Varying an antibody against a Butyricimonas plasmid stabilization protein

The target is a plasmid stabilization protein from Butyricimonas, whose residues appear without a prefix: MEVIWTKKAIESFKELAFYLNNSFGKDITASIIGKVTRRVNDLLRNPLLGKEYESSNFLKYEFRFFVINKQTKVFYFIQGEFVYIVLVFDVRQDIRRIHEMLSSIK

The starting antibody Fv, numbered sequentially along its heavy (H:) and light (L:) chains: VH: EVQLVESGGGLVKPGGSLRLSCAASGFTFSDYNMHWVRQTPEKRLEWVATILPGGGYTYFPDSVKGRFTISRDNAKNSLYLQMNSLRAEDTAVYYCARLVTFAERYLGEAMGVWGQGTTVTVSS VL: DIVMTQTPLSLSVTPGQPASISCKSSQRPPVEDASNALNWYLQKPGQSPQLLIYYVSNRASGVPDRFSGSGSGTDFTLKISRVEAEDVGVYYCMQRSQRPFTFGGGTKVEIK

Backbone model:
Amino acid sequence: MEVIWTKKAIESFKELAFYLNNSFGKDITASIIGKVTRRVNDLLRNPLLGKEYESSNFLKYEFRFFVINKQTKVFYFIQGEFVYIVLVFDVRQDIRRIHEMLSSIK
Amino acid sequence: EVQLVESGGGLVKPGGSLRLSCAASGFTFSDYNMHWVRQTPEKRLEWVATILPGGGYTYFPDSVKGRFTISRDNAKNSLYLQMNSLRAEDTAVYYCARLVTFAERYLGEAMGVWGQGTTVTVSS
Amino acid sequence: DIVMTQTPLSLSVTPGQPASISCKSSQRPPVEDASNALNWYLQKPGQSPQLLIYYVSNRASGVPDRFSGSGSGTDFTLKISRVEAEDVGVYYCMQRSQRPFTFGGGTKVEIK
């Protein structure tokens, strides 16, 4: 598998990093971002490690996700030889945006 | 400091074989996809091979598929390219590379690291 | 295969003046939201390629802010706001949205 970050994934990851740094400081931000990065790299060996997103029935792709520290969800899907990272989201934000953002992935 | 050092290039006749090596240091080699990219005498860059961290999955463009094999030894931090049935159009400088992913910036690792290259000349 | 077409093939620039390099892909990737897997590299004389810009617009570590990237879909641009002597070399774009990964033909930048 090869990993590709979509534009929305990059934007949401930058927003997460900004939020964590302002709310919890540099050390906590580095710890969480490091864990996200390692889990994304784990997808190269085990692309099915994430849980199925059960609402995918109404979406273009079969999304999966994993959770970091009970707060950060990382959404992705698999197509062909690629794993596409589509969203990095802190569950303390508006959860209703998750389904809307996944439905907009083209 | 992330470093990649290629070796094993040389002059070989068409139909011959060469094995290139790449020594990696300064990062957790076993966590990354590794790549070979070549630069032709006309200065065009061409992707040649990819290998996943586990070493069991490999990818090639049609131009080299079936003739080239990529492998890695994660215990030795080493990447290899076995080139068989060489053709004149395989003449190039071969680079070992770790291509960038977005998340690498936040880990403080070097981004888009390429080796110095090793020259392969296929000539009769 | 996605063909990456760079223009111009060469630039001769007076120091301190801007430069602009275009990179166009022959097709969109299968996943439209992943078209942003587009990098820019600089190969200085006698050196290996070095990363300048990744994912269209993100500067690599240590790259001056006079370098900027933009674009979407099939059209991408690298700009240098004020060219300096150290910017001389060949610039390449690369798409990573679809295998095989493909490079543009290169743009040579020189100081006149």

Every verdict on binding here comes from evaluating a predicted structure, so structures and outcomes alike are computed rather than measured.

What does L:Y55T, in CDR-L2, do to the starting design? Predicted affinity falls sharply. The tyrosine hydrogen bonds to the backbone of the target's W5 and lies against W5 and I10. Threonine keeps a hydroxyl but is probably too short to reach the same backbone or cover those hydrophobic side chains. The variant has no reliable modelled pose, and the starting design remains the incumbent, the best so far.

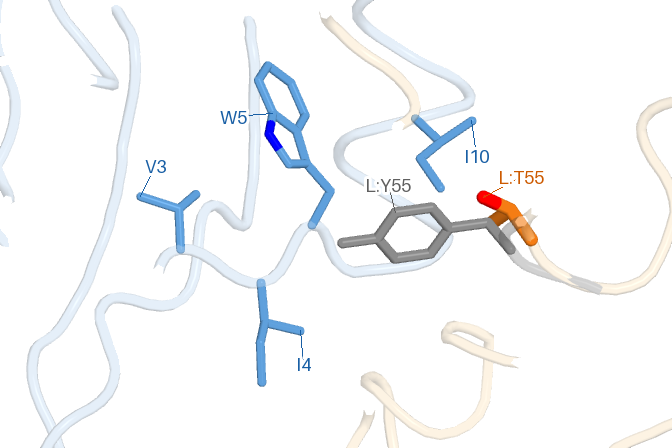
L:Y55T, with the old side chain in gray, the new one in orange and target residues V3, I4, W5 and I10 in blue. Throughout, dashed lines are the polar contacts of just the one model drawn; only those that persist from model to model count as bonds in the text.

How does L:F101Y fare in CDR-L3? It brings a large fall in predicted affinity and is dropped. The phenylalanine rests against the target's E2, which also forms salt bridges with L:R96 and L:R99. Tyrosine adds only a hydroxyl, but that may be enough to crowd this arrangement. The new complex is too uncertain to confirm it.

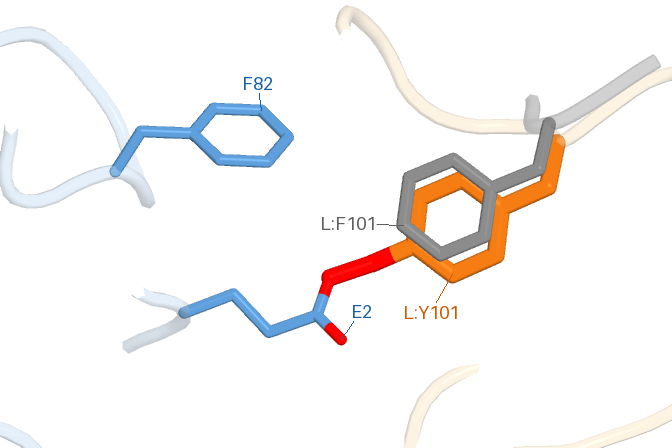
L:F101Y beside target residues E2 and F82.

Does CDR-L2 benefit from L:Y55L? No, predicted affinity falls far below the incumbent's. Leucine could in principle supply some of the tyrosine's hydrophobic contact with W5 and I10, but its side chain cannot hydrogen bond to the W5 backbone. No convincing pose emerges, and the result suggests that hydrophobicity alone is not enough here.

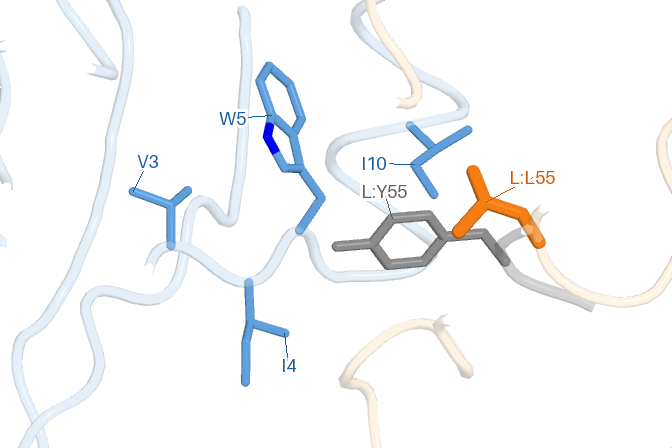
L:Y55L with the target's V3, I4, W5 and I10.

What happens with L:A37L, in CDR-L1? This round ends in a steep fall in predicted affinity, so the alanine stays. It only grazes the target's I4, but a light contact need not mean there is spare room. Leucine may push against the target or distort its own loop, though its contacts cannot be assigned with confidence.

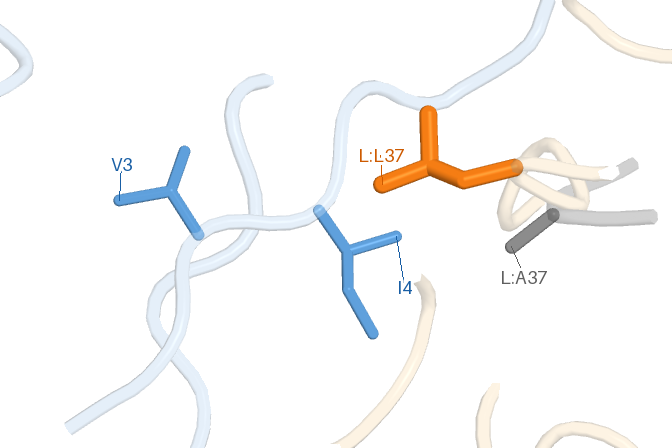
L:A37L near target residues V3 and I4.

Is H:H35A, in CDR-H1, an improvement? Predicted affinity falls heavily, and the incumbent stands. The histidine makes only marginal contact with E2, and the alanine variant has no dependable pose, so the contacts do not explain the size of the loss. One possibility is that the histidine supports the neighboring binder loops.

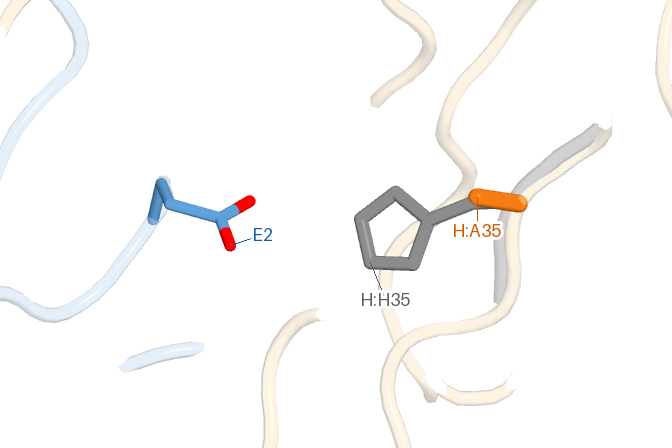
H:H35A laid onto the earlier design's pose, with the target's E2.

Where does H:L52F leave CDR-H2? The substitution is rejected after a large fall in predicted affinity. Leucine sits against M1, at the very start of the target chain. Phenylalanine is also hydrophobic, but its rigid ring may be too bulky for this spot. That remains an inference, since the variant cannot be placed securely on the target.

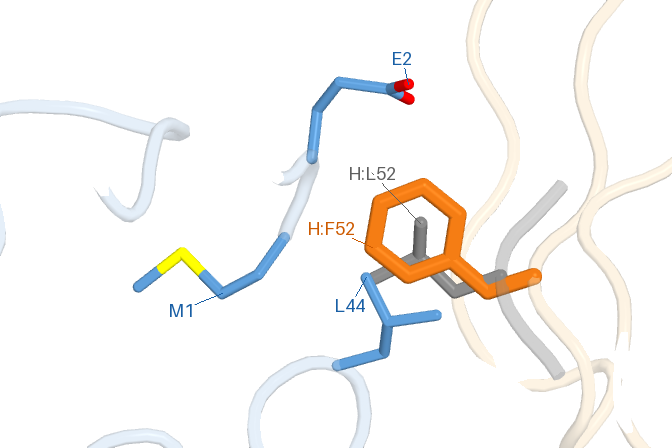
H:L52F alongside target residues M1, E2 and L44.

What is the effect of L:D33I in CDR-L1? Predicted affinity falls a long way. The aspartate touches T6 and K106 and hydrogen bonds to the K106 backbone, while its own backbone bonds to that of K7. Isoleucine removes the polar group and negative charge from a lysine-rich neighborhood, which plausibly unsettles the loop. Its own contacts are unresolved, and the aspartate is kept.

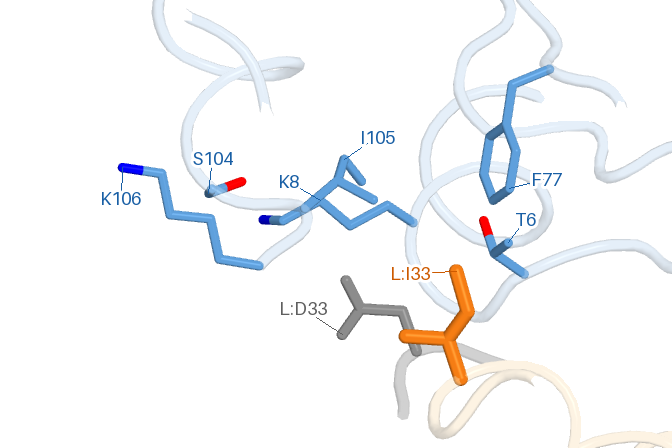
L:D33I among target residues including T6, K8 and K106.

How does CDR-H3 respond to H:A103Y? Predicted affinity falls, though less steeply than in the preceding rounds, and the incumbent is unchanged. The alanine nestles against W5, F13 and T37. A space that suits a methyl group is unlikely to accept a whole phenol ring, but there is no trustworthy pose to show where the tyrosine would go.

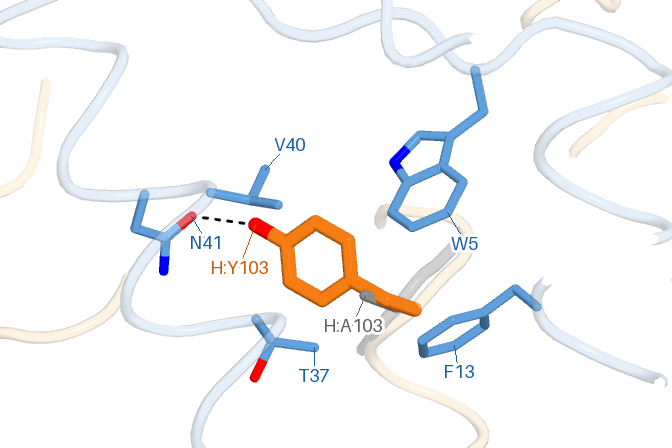
H:A103Y with the target's W5, F13, T37, V40 and N41.

Does H:N33Y, in CDR-H1, displace the incumbent? It does not, as predicted affinity falls sharply. The asparagine hydrogen bonds to E2. Tyrosine can also donate a hydrogen bond, but its hydroxyl lies much farther from the backbone, so it may overshoot the glutamate or crowd its surroundings. How this variant would sit on the target is unclear.

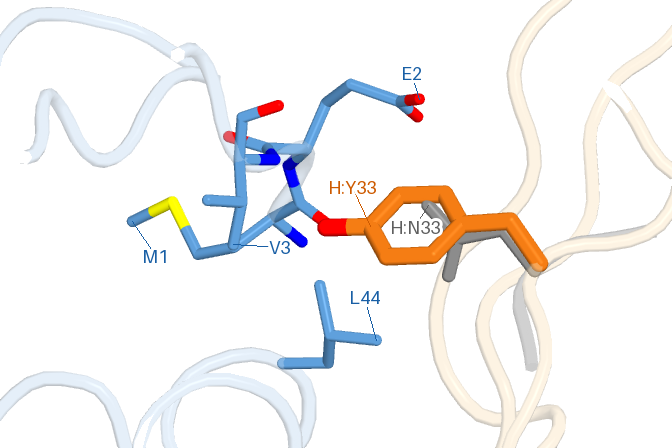
H:N33Y laid onto the earlier design's pose, near target residues M1, E2, V3 and L44.

What comes of L:N36D in CDR-L1? A large fall in predicted affinity rules it out. The asparagine hydrogen bonds to the W5 backbone. Aspartate has nearly the same shape, yet it carries a charge and lacks the amide's hydrogen bond donor, making it a poor partner for a backbone carbonyl. That is a plausible cause, although the variant yields no firm pose to inspect.

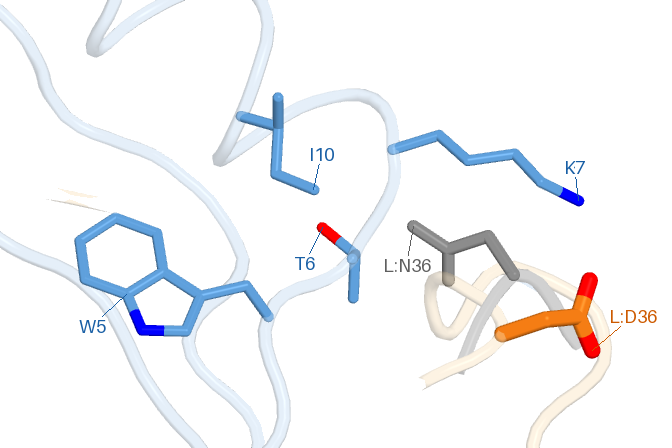
L:N36D beside the target's W5, T6, K7 and I10.

And what about L:V31T, in the same loop? Predicted affinity falls steeply, leaving the valine in place. It lies against the aromatic rings of F77 and Y84. Threonine swaps a methyl for a hydroxyl with little change in size, so the likely problem is polarity in a hydrophobic contact. The modelled complex is too doubtful to say more.

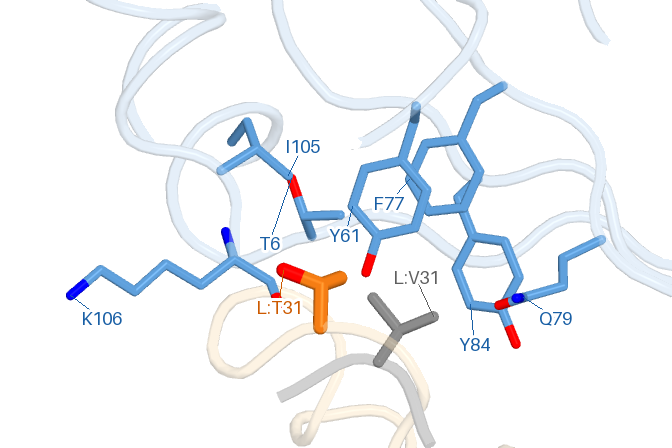
L:V31T with target residues including Y61, F77, Q79 and Y84.

How does H:F102W, in CDR-H3, compare with the incumbent? It ranks far behind, with a heavy fall in predicted affinity. The phenylalanine fits among W5, I10, F13 and K14, whereas the tryptophan variant finds no well-defined placement. Both side chains are aromatic, so the larger double ring may simply be a poor match for this hollow.

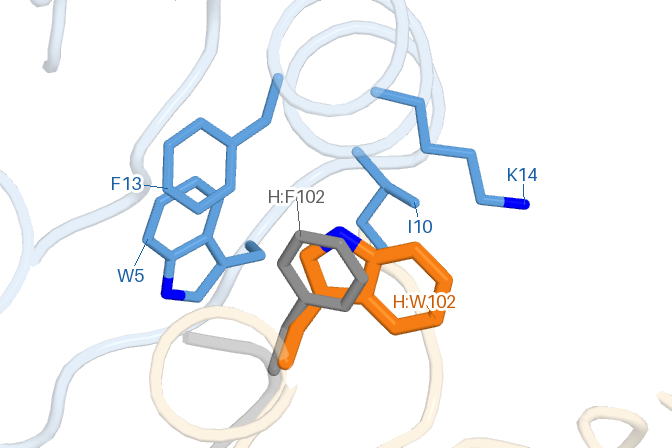
H:F102W among the target's W5, I10, F13 and K14.

Does L:D33Y suit CDR-L1? Predicted affinity falls by a wide margin, and the substitution is set aside. The aspartate's contacts with T6, K7 and K106 give way to an uncertain pose. Since isoleucine and tyrosine both lose despite their different shapes, this position seems to prefer a compact polar side chain, perhaps specifically an acidic one.

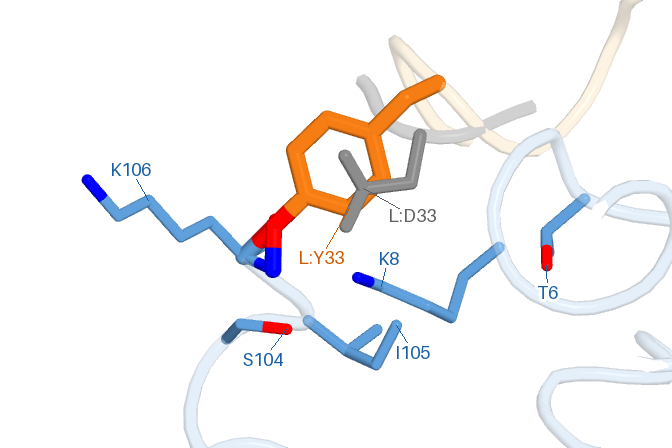
L:D33Y near target residues T6, K8, S104, I105 and K106.

What follows from L:Y55V in CDR-L2? There is a sharp fall in predicted affinity, so the starting design is still the incumbent. Valine has neither the ring that covers W5 and I10 nor a hydroxyl for the W5 backbone, and it gives no credible pose. Taken together, threonine, leucine and valine suggest that tyrosine's combination of reach, flat surface and hydrogen bonding matters.

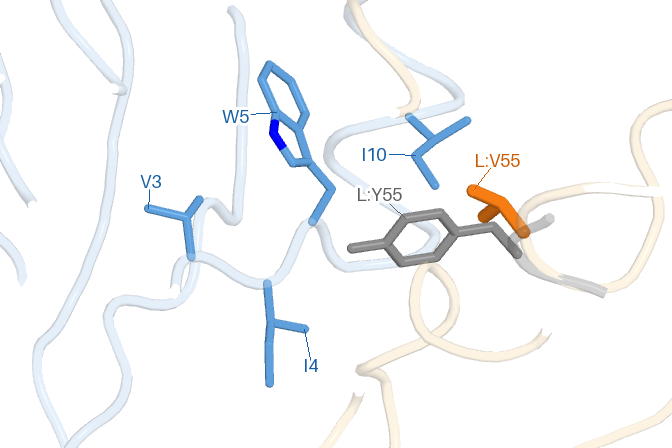
L:Y55V beside target residues V3, I4, W5 and I10.

How does H:P53L fare in CDR-H2? Predicted affinity rises, and the variant becomes the incumbent. Leucine lies against L44 and R45, just as proline does. Its longer side chain may fit that surface better, or removing proline may relax the loop. Elsewhere, L:N36 gains contact with T6 and H:N33 loses its hydrogen bond to E2, so the effect may not be purely local.

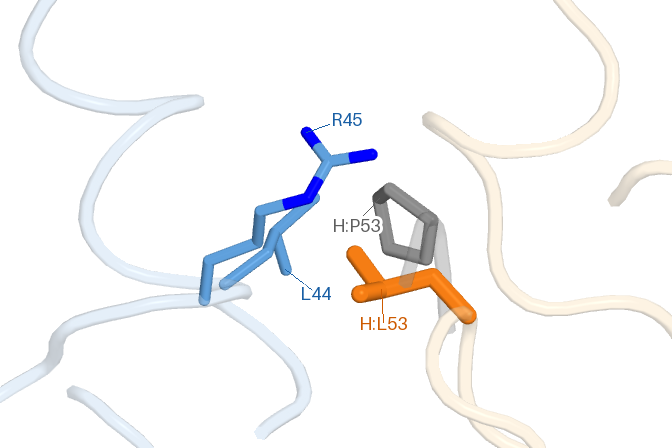
H:P53L with the target's L44 and R45.

What does H:L52N do next door, with H:L53 in place? It brings a rise in predicted affinity and is carried forward. In the incumbent, H:L52 only brushes M1 and E2, and the asparagine makes no consistent target contact at all. However, H:N33 regains its hydrogen bond to E2, and L:F101 comes to rest against F82. The benefit is probably indirect: a smaller, polar residue may let its neighbors settle, which would also fit the earlier loss with bulky phenylalanine.

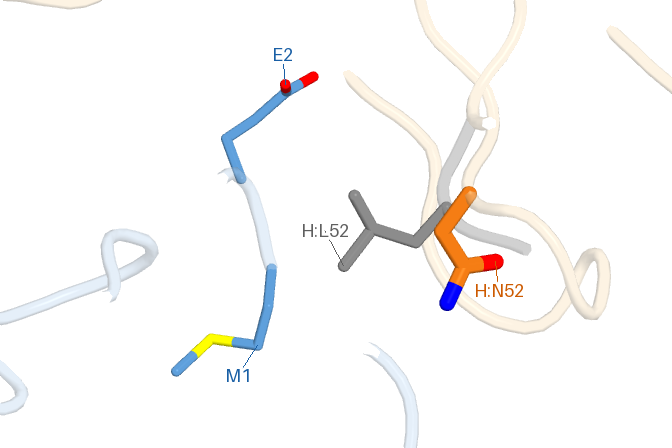
H:L52N near target residues M1 and E2.

What happens when H:T101R is added in CDR-H3? Predicted affinity rises, making this variant the new incumbent. Threonine has no lasting contact with the target, while arginine lies against N41. The gain plausibly comes from the longer side chain's reach. No salt bridge appears for the arginine, so its charge cannot be given the credit.

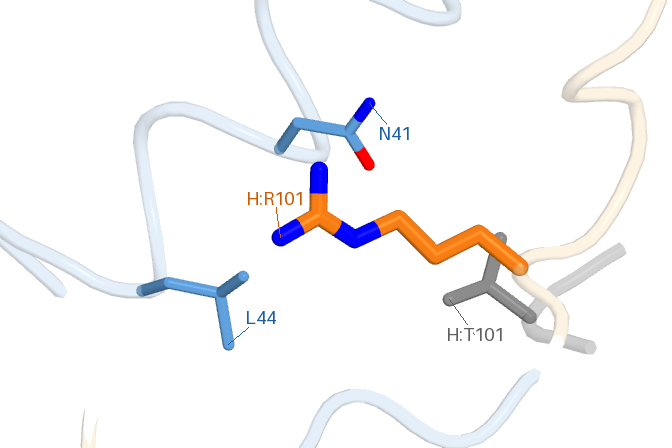
H:T101R beside the target's N41 and L44.

The best design overall carries H:L52N/H:P53L/H:T101R, with a confidently modelled interface and a predicted affinity far above that of the start: VH: EVQLVESGGGLVKPGGSLRLSCAASGFTFSDYNMHWVRQTPEKRLEWVATINLGGGYTYFPDSVKGRFTISRDNAKNSLYLQMNSLRAEDTAVYYCARLVRFAERYLGEAMGVWGQGTTVTVSS VL: DIVMTQTPLSLSVTPGQPASISCKSSQRPPVEDASNALNWYLQKPGQSPQLLIYYVSNRASGVPDRFSGSGSGTDFTLKISRVEAEDVGVYYCMQRSQRPFTFGGGTKVEIK

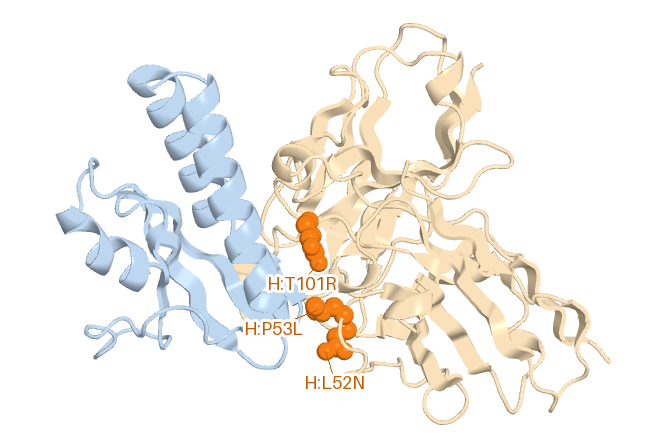
The whole final complex, with the target in pale blue, the binder in pale orange and the side chains that differ from the start as orange spheres.

For this target, the predictions favor closely fitted hydrophobic side chains. Tyrosine at L:55 and phenylalanine at H:102 cover W5 and I10, a small alanine at H:103 sits against F13, and valine at L:31 meets F77 and Y84. Leucine is preferred to proline at H:53, against L44 and R45. H:Y106 and H:L107 extend the contact along the target helix from I33 to R38, although no round tests them.

The favored polar contacts look just as particular. The target's E2 takes a hydrogen bond from H:N33 and salt bridges from the untested L:R96 and L:R99, with L:F101 alongside. The target backbone is engaged at W5 by L:Y55 and the neutral amide of L:N36, and at K106 by L:E32 and L:D33. The predictions also prefer a long arginine at H:101, reaching N41, and a modest asparagine at H:52.

They disfavor added bulk at L:37, L:101, H:33, H:52, H:102 and H:103, shorter side chains at L:55 and H:35, a hydroxyl at L:31, a negative charge at L:36 and hydrophobic replacements at L:33. Even substitutions that look conservative can be costly at these positions. The predicted gains come from keeping the aromatic contacts and hydrogen bonding side chains while adjusting the residues beside them.